# Tuning an antibody against SdhE

The target is FAD assembly factor SdhE from Ichthyocystis: MIEDDLRRLRWRCRRGMLELDIVLSEFLDDHASSLTEQQVGFLLRFLEFPDPYIFNALFSGCFSSGDPEVDSIIAMIK

The starting antibody Fv, numbered sequentially along each chain: VH: QVQLEQSGAEVKKPGSSVKVSCKASGPDLTPYLVSWVRQAPGQGLEWMGRINVNYGIANYAQKFQGRVTFTADKSTATSYMELRSLKSEDTAVYYCARTRELDRSLEIAVWGLGTTVTVSS VL: DIVMTQSPLSLPVIPGEPASISCRSSQSLLRSSGKNYLDWYLQKPGQSPQLLIYLASKRFSGVPDRFSGSGSGTDFTLTISRVEAEDVGVYYCLQSDWLSPSTFGGGTKLEIK

Computed backbone of the complex, before any changes:
């Protein structure tokens, strides 16, 4: 796992929306050292979406992005 | 020190809708999350949902999905709960409450005094 | 939805004695961070609810030391080491995991004998 990717993840996880900042920062604190390179890539793709989309993905009971790789990281955050 | 002021009691007929307001005042109003909780006479507390007032984004308990809408006016620090298609079982006291972050959790820390809504024919 | 079951429904106590209230969830409230997303509230007669305990065991600001929370996973307990007259009211647990809709337990009415 590359330090630059971890630094980039931390920066991308700062959304400014309190609910998202809590969820994403807690996830990274718990999992960043154990994420595979592939999972980091999935997460970076997920974090490219706008905040309302990310909120719906995490706080909705029924959500699919249409991308199994992104959906796998969503499930891991939940 | 009162932080949340709710609108007054309402009497409604079945099939109508009600809109309860919740105005925040005092220091430290941002970020601002509001939870809505109701309590029917003689019954327990029932969580209805939460709105992030800063973003205007809400999530709702499944029971109320499609019937309730939370809105907010950030400029006046006021949030609103609208419940549609009222039934007699919607008779309750409706609380707004400020949700705060505590140790990376979202906790219902400060409660309004409640708004009584009575639904009768 | 996560179902929260409280017991007992009513708890008569003698002032000065301990009291214990149980809350059970249909799913684990423990996340990988080690946090249990379970809160306790008190609603005194004629009043709005007030937060007592958050994250299963942490006392909210201003809550007396006689209140403590314990448990993990699906089984949680609120303990009052010495009940005082001002403690009467209905106690509610709440599952507060931010990724699920929150749900209250049915309540436990604490009464002085």
């Amino acid at each position: 796992m590359i330090e630059d990717d971890l630094r980039r993840l931390r920066w991308r996880c700062r959304r400014g929306m309190l609910e998202l900042d809590i969820v994403l920062s807690e996830f990274l604190d718990d999992h960043a050292s154990s994420l595979t390179e592939q999972q980091v890539g999935f997460l970076l793709r997920f974090l490219e979406f706008p905040d309302p989309y990310i909120f719906n993905a995490l706080f909705s009971g029924c959500f699919s992005s249409g991308d199994p790789e992104v959906d796998s990281i969503i499930a891991m955050i939940k | 020190q009162v932080q949340l002021e709710q609108s007054g009691a309402e009497v409604k007929k079945p099939g109508s809708s009600v809109k309860v307001s919740c105005k925040a005042s005092g220091p430290d109003l941002t970020p601002y999350l509001v939870s809505w909780v109701r309590q029917a006479p003689g019954q327990g507390l029932e969580w209805m949902g939460r709105i992030n007032v800063n973003y205007g984004i809400a999530n709702y308990a499944q029971k109320f999905q499609g019937r309730v809408t939370f809105t907010a006016d950030k400029s006046t620090a006021t949030s609103y709960m609208e419940l549609r298609s009222l039934k007699s079982e919607d008779t309750a006291v409706y609380y707004c409450a400020r949700t705060r972050e505590l140790d990376r959790s979202l906790e219902i820390a400060v409660w309004g005094l409640g708004t009584t809504v009575t639904v009768s024919s | 939805d996560i179902v929260m079951t409280q017991s007992p429904l009513s708890l008569p106590v003698i002032p000065g004695e301990p009291a214990s209230i149980s809350c059970r969830s249909s799913q684990s409230l423990l996340r990988s961070s080690g946090k249990n997303y379970l809160d306790w509230y008190l609603q005194k007669p004629g009043q709005s609810p007030q937060l007592l305990i958050y994250l299963a065991s942490k006392r909210f600001s201003g809550v007396p030391d006689r209140f403590s929370g314990s448990g993990s996973g699906t089984d949680f307990t609120l303990t009052i080491s010495r009940v005082e007259a001002e403690d009467v009211g209905v106690y509610y647990c709440l599952q507060s995991d931010w990724l699920s809709p929150s749900t209250f337990g049915g309540g436990t009415k604490l009464e002085i004998k």

All structures and binding effects described here are computed predictions, and none has been measured.

## L:K35Y

Can tyrosine replace a charged contact? In the light chain (L:), K35 of CDR-L1 forms a salt bridge with target E26; residues without a chain prefix belong to the target from here on. With tyrosine, predicted affinity decreases. The model cannot place this mutant reliably, but losing the positive charge opposite E26 is a plausible cause.

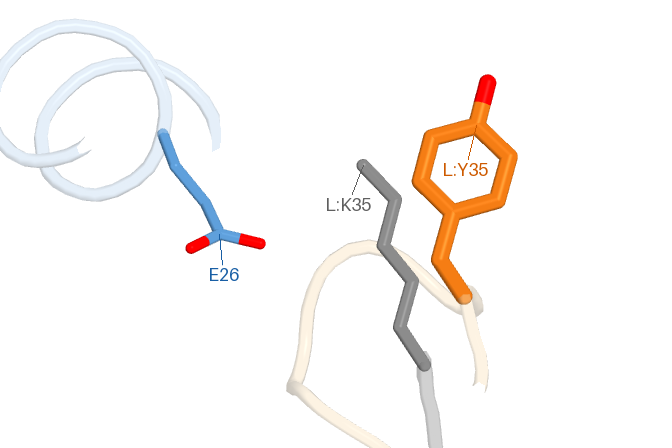
L:K35Y beside E26, with the old side chain gray, the new one orange and target residues blue. Here and below, any dashes link polar atoms that lie close in one sampled model; only those that persist from model to model count as bonds in the text.

## H:N54D/I57L

What do two conservative swaps in the heavy chain (H:) do? In CDR-H2, H:N54 has no lasting target contact, while H:I57 rests against M17, P52 and F55. Computed binding goes up sharply, and this mutant becomes the template for further mutations. H:D54 stays clear of the target, and H:L57 touches the same hydrophobic patch. Leucine may fit it better, but the contacts don't show which mutation matters.

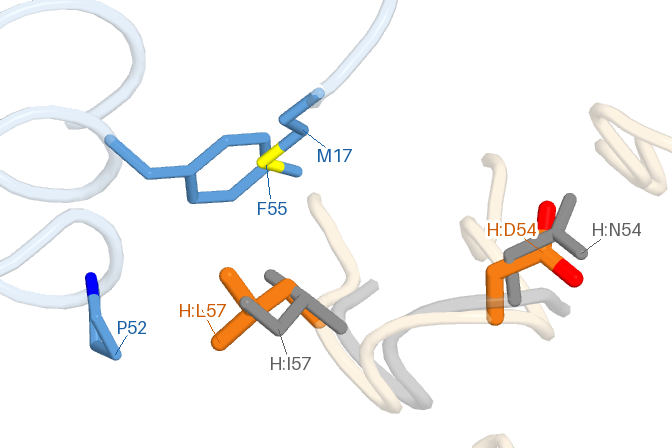
H:N54D/I57L with M17, P52 and F55.

## H:L57Q/R104Y

What if a hydrophobic contact turns polar and a charged one aromatic? H:L57 covers M17, P52 and F55, and H:R104 in CDR-H3 pairs with D29. The mutant is far less likely to bind, by the model. No dependable pose emerges. An amide on a greasy patch and a missing positive charge could each be costly.

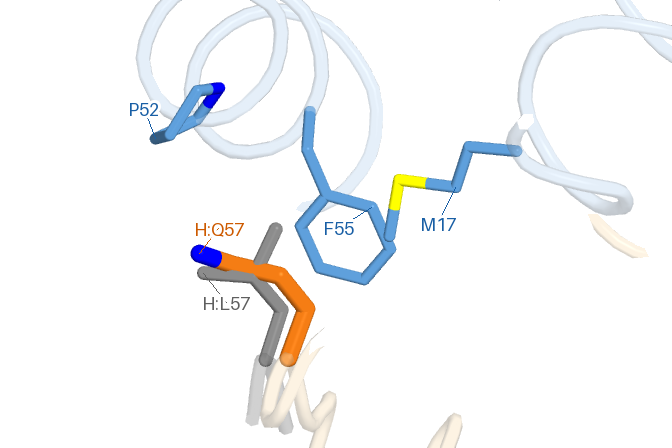
H:L57Q with M17, P52 and F55.

## H:N59W/L106F

Is there room for more aromatic bulk? H:N59 in CDR-H2 only grazes F55 and F59, while H:L106 in CDR-H3 lies against L18 and I22. Predicted affinity decreases steeply. H:W59 touches F59 and hydrogen-bonds to its backbone, and H:F106 adds E19 to the leucine's partners. However, H:L33 loses L18 and E19, and L:L99 loses L58, suggesting that the rings displace existing packing.

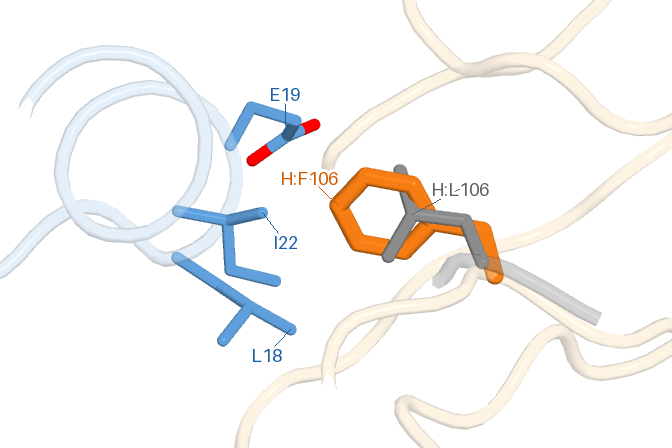
H:L106F with L18, E19 and I22.

## H:N59H/R104Y

How does histidine at H:59 combine with tyrosine at H:104? The template's asparagine brushes F55 and F59, and its arginine bridges to D29. The calculation strongly disfavors the pair. H:H59 meets F59, but H:Y104 merely skims I22, and H:L33 again loses L18 and E19. The missing salt bridge is a likely contributor, though the histidine may share the blame.

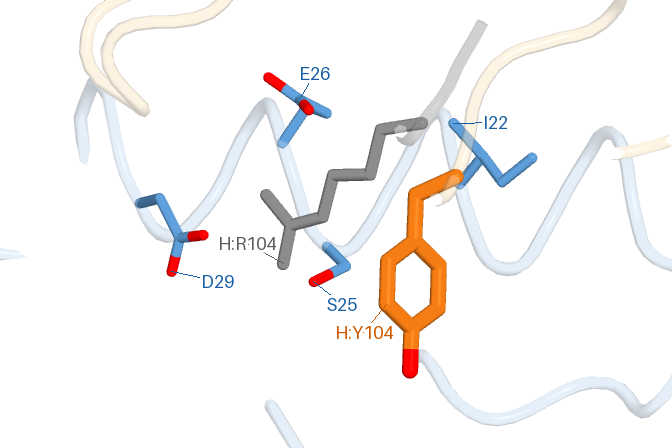
H:R104Y with I22, S25, E26 and D29.

## H:L57V/R104K

Can shorter side chains of similar chemistry do these jobs? H:L57 contacts M17, P52 and F55, and H:R104 pairs with D29. This mutant is expected to be a much weaker binder. Valine keeps the leucine's partners, but lysine makes no bridge to D29 and hardly reaches I22, while H:L33 loses E19. Arginine's reach and broad guanidinium group may matter beyond charge, although valine's effect cannot be separated out.

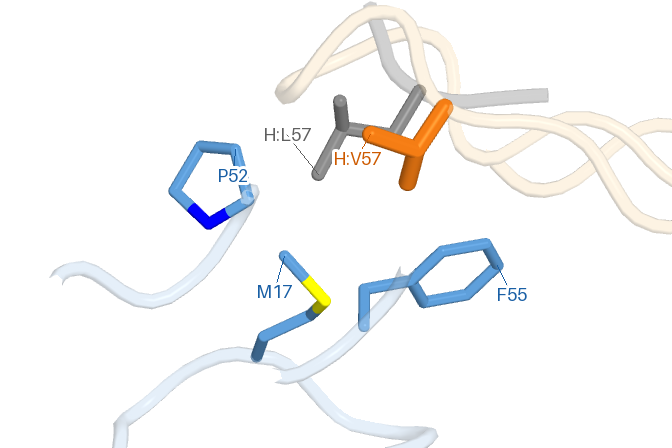
H:L57V with M17, P52 and F55.

## H:N52W

How does tryptophan fare at H:52? The asparagine there, in CDR-H2, nestles against M17 and E19 and hydrogen-bonds to the latter. Computed binding goes down dramatically. The model finds no convincing arrangement for the complex, probably because the large ring cannot occupy a snug polar site.

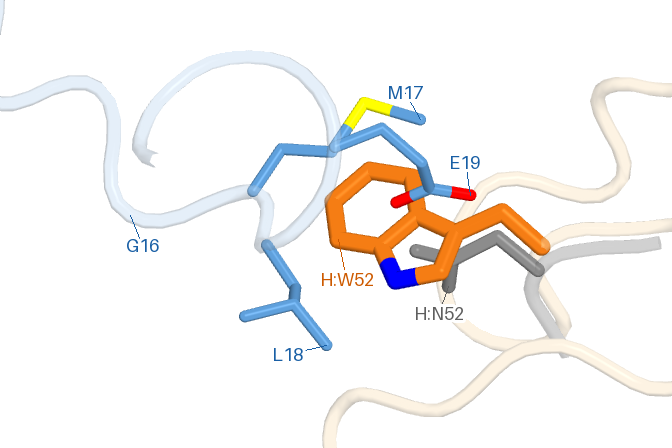
H:N52W laid onto the earlier design's pose, with G16, M17, L18 and E19.

## H:L33F

Would a ring suit CDR-H1? H:L33 sits against L18 and E19. Phenylalanine is disfavored by the calculation. It keeps both partners, and new contacts appear elsewhere, including a salt bridge from L:R31 to E26. But H:L106 loses L18 and I22, and L:S33 loses its hydrogen bond to E26. The extra bulk seems to unsettle neighboring contacts.

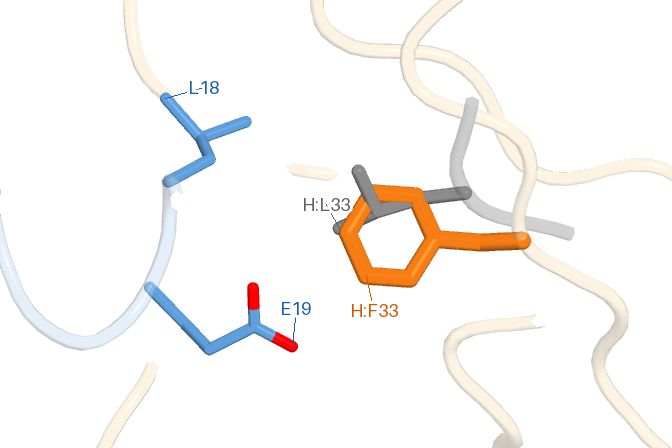
H:L33F with L18 and E19.

## L:S32V

Can a hydrophobic contact stand in for a hydroxyl? L:S32 in CDR-L1 touches D30 and hydrogen-bonds to it. The valine mutant is less likely to bind, by the model. L:V32 lies against D29 and D30 without that bond, and covering carboxylates with a nonpolar group is probably a poor exchange.

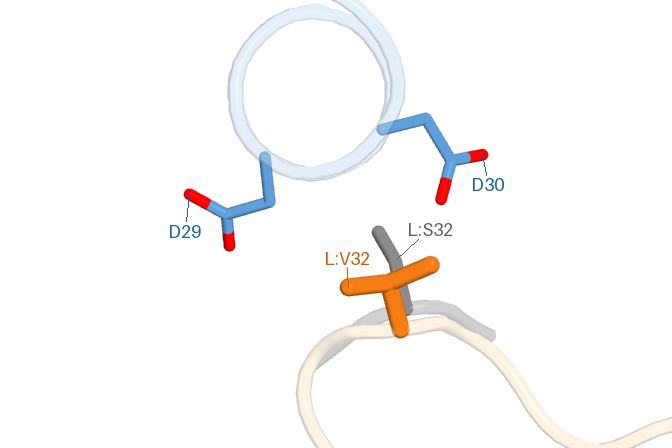
L:S32V with D29 and D30, the old binder laid onto the new pose.

## H:R100I/L:S100R

Do loop residues outside the interface matter? Neither H:R100 in CDR-H3 nor L:S100 in CDR-L3 makes sustained contact with the target. Predicted affinity increases, and both mutations join the template. The new residues also stay off the target. Elsewhere, H:N59 and L:R31 gain hydrogen bonds to the backbones of F59 and K78, respectively, and H:L106 reaches E19. H:L33 loses L18 and E19, and L:W98 loses I22. An indirect change in loop shape is plausible, but neither mutation can be credited alone.

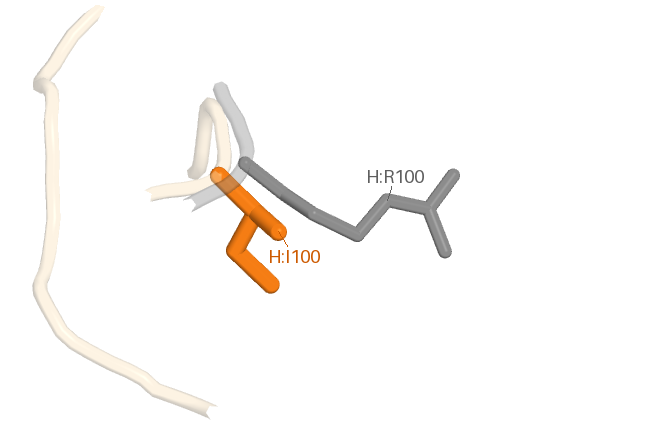
H:R100I, with no target residue close enough to draw.

## H:T99L

What about the adjacent position in CDR-H3? H:T99 does not engage the target either. With leucine, computed binding stays about the same, so the template keeps threonine. The new side chain also finds no target partner, consistent with the lack of effect.

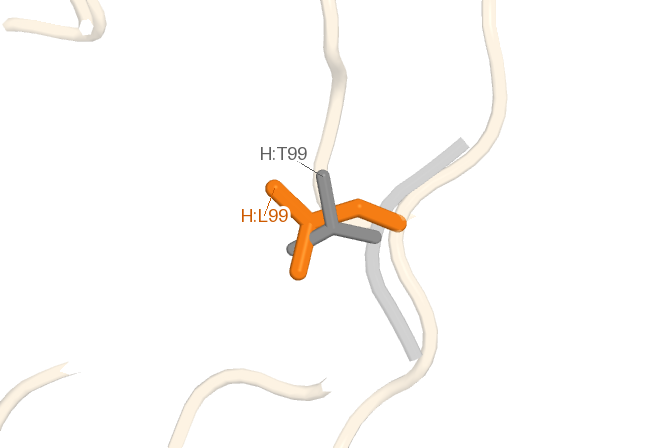
H:T99L, with no target residue near enough to show.

## H:Y55H/L:R31Q

Can other polar residues take over at the target's backbone? H:Y55 in CDR-H2 hydrogen-bonds to the G16 backbone and leans on M17, while L:R31 in CDR-L1 bonds to the K78 backbone. The pair is heavily disfavored by the calculation. H:H55 touches M17 and F55 and bonds to E19 instead, whereas L:Q31 loses hold of the target. Despite gains elsewhere, H:N59 loses F59 and H:E101 loses L18. The shorter replacements may be unable to reach the original backbone partners.

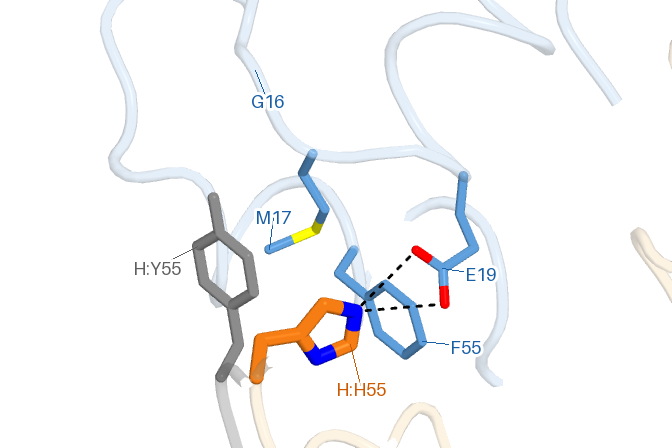
H:Y55H with G16, M17, E19 and F55.

## H:L57G/L:S33M

What happens when one side chain disappears and another grows? H:L57 covers M17, P52 and F55, and L:S33 in CDR-L1 hydrogen-bonds to D30 through its own backbone. Predicted affinity decreases greatly. The pose is too uncertain to interpret, but glycine would leave the hydrophobic patch bare, and methionine could crowd an acidic surface.

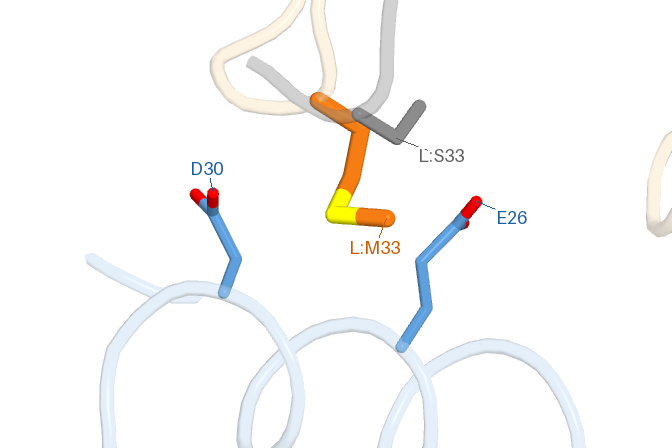
L:S33M with E26 and D30.

## H:Y55F/L:Y37I

How much do the tyrosine hydroxyls contribute? H:Y55 bonds to the G16 backbone and contacts M17, and L:Y37 in CDR-L1 bonds to E26. The mutant is expected to be a weaker binder. H:F55 rests against G16 and M17 without a hydrogen bond, and L:I37 no longer engages the target. L:R31 gains a salt bridge to E26, while H:N59 loses F59. Either missing hydroxyl could account for the decline.

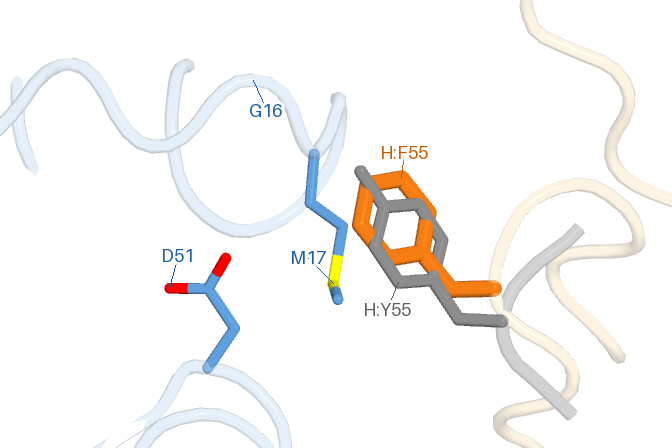
H:Y55F with G16, M17 and D51.

## H:E101Q/L:K35H

What follows from neutralizing an acid and a base? H:E101 in CDR-H3 lies along L18 and I22, and L:K35 pairs with E26. Computed binding goes down. H:Q101 keeps the glutamate's partners, but L:H35 scarcely meets E26, and several hydrogen bonds shift elsewhere. Together with L:K35Y, this suggests that E26 prefers a long, positive partner, though the glutamine may also contribute.

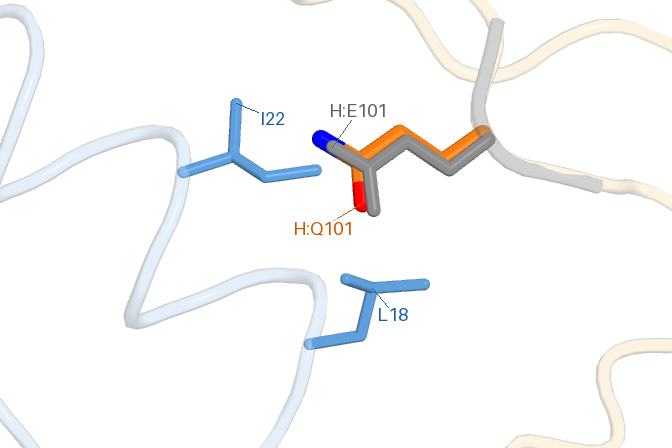
H:E101Q with L18 and I22.

## H:E101L/L:L99S

Can hydrophobic character move between loops? H:E101 contacts L18 and I22, while L:L99 in CDR-L3 spans V23, L58, F59 and K78. By the model, this mutant is much less likely to bind. H:L101 retains only L18, L:S99 retains only V23, and CDR-L1 rearranges its hydrogen bonds. Serine probably leaves the hydrophobic surface around L58 and F59 underfilled, though losing I22 may add to the cost.

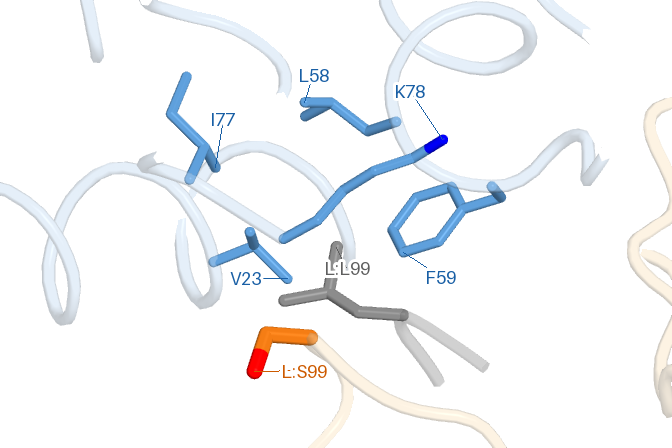
L:L99S with V23, L58, F59, I77 and K78.

## H:Y55V/L:S33N

How do valine and asparagine handle these hydrogen-bonding sites? H:Y55 reaches the G16 backbone and M17, and the backbone of L:S33 bonds to D30. Predicted affinity decreases. H:V55 keeps only M17, and L:N33 bonds to E26 instead of D30. H:R50 gains a salt bridge to E19, but L:S32 loses its bond to D30. The new interactions apparently fail to repay those lost at G16 and D30.

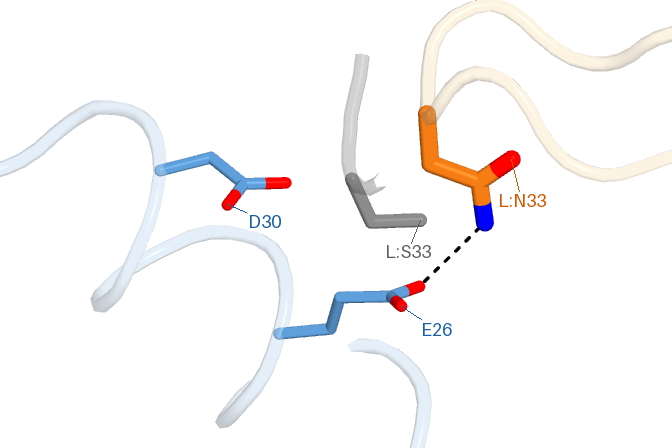
L:S33N with E26 and D30.

## L:W98I

How does a branched aliphatic side chain compare with tryptophan in CDR-L3? L:W98 touches E19 and F59 in the template. Isoleucine is favored by the calculation and is carried forward. It keeps those partners and adds I22 and V23. H:L33 regains L18 and E19 and H:N52 regains M17, although H:N59 loses F59 and H:L106 loses E19. The smaller side chain probably settles more closely against the target helix.

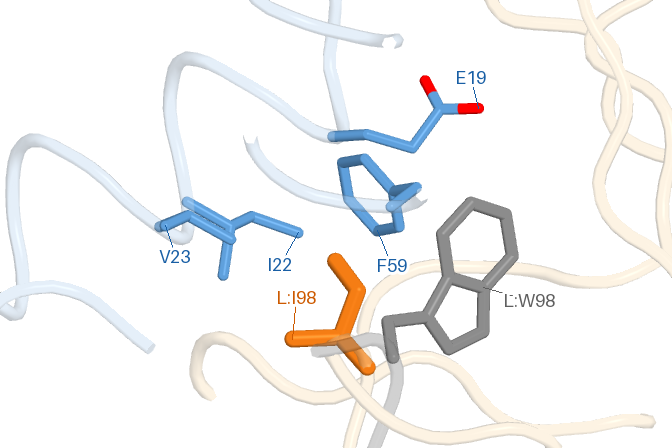
L:W98I with E19, I22, V23 and F59.

## What SdhE wants from a binder

The best design combines H:N54D/I57L/R100I with L:W98I/S100R. It has a confidently modelled interface and is expected to be a much stronger binder than the starting antibody.

Its sequence is: VH: QVQLEQSGAEVKKPGSSVKVSCKASGPDLTPYLVSWVRQAPGQGLEWMGRINVDYGLANYAQKFQGRVTFTADKSTATSYMELRSLKSEDTAVYYCARTIELDRSLEIAVWGLGTTVTVSS VL: DIVMTQSPLSLPVIPGEPASISCRSSQSLLRSSGKNYLDWYLQKPGQSPQLLIYLASKRFSGVPDRFSGSGSGTDFTLTISRVEAEDVGVYYCLQSDILRPSTFGGGTKLEIK

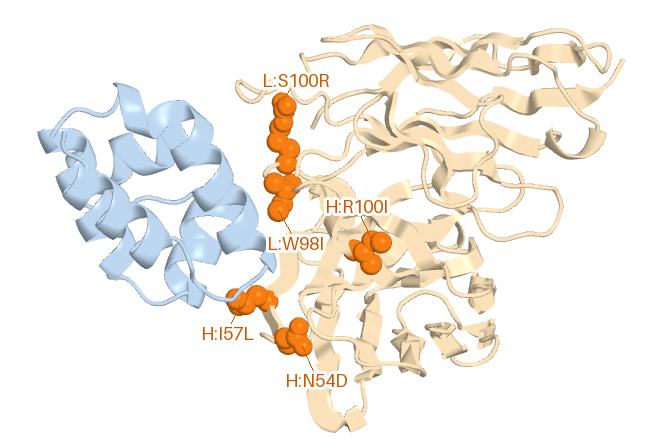
The final complex, with the target pale blue, the binder pale orange and side chains that differ from the start as orange spheres.

The predictions favor medium-sized aliphatic side chains on the target's hydrophobic surfaces. H:L57 covers M17, P52 and F55, H:L33 and H:L106 meet L18, and L:I98 and L:L99 share the surface formed by I22, V23, L58 and F59. H:P31 and H:E101 complete the packing around L18.

Along the acidic stretch, the calculations favor positive charges and hydrogen-bond donors: H:R104 for D29, L:K35 and L:Y37 for E26, and small serines at L:32 and L:33 for D30. Elsewhere, they favor compact H:N52 beside E19, and the reach of H:Y55 and L:R31 to the target backbone near M17 and K78. Many of these preferences rest on paired mutations, so individual contributions remain uncertain.

The predictions argue against adding aromatic bulk at H:33, H:52, H:59 or H:106, stripping down H:L57 or L:L99, and removing charges or hydroxyls that face the acids. Loop positions outside the interface are worth exploring, since mutations there can raise predicted affinity without touching the target.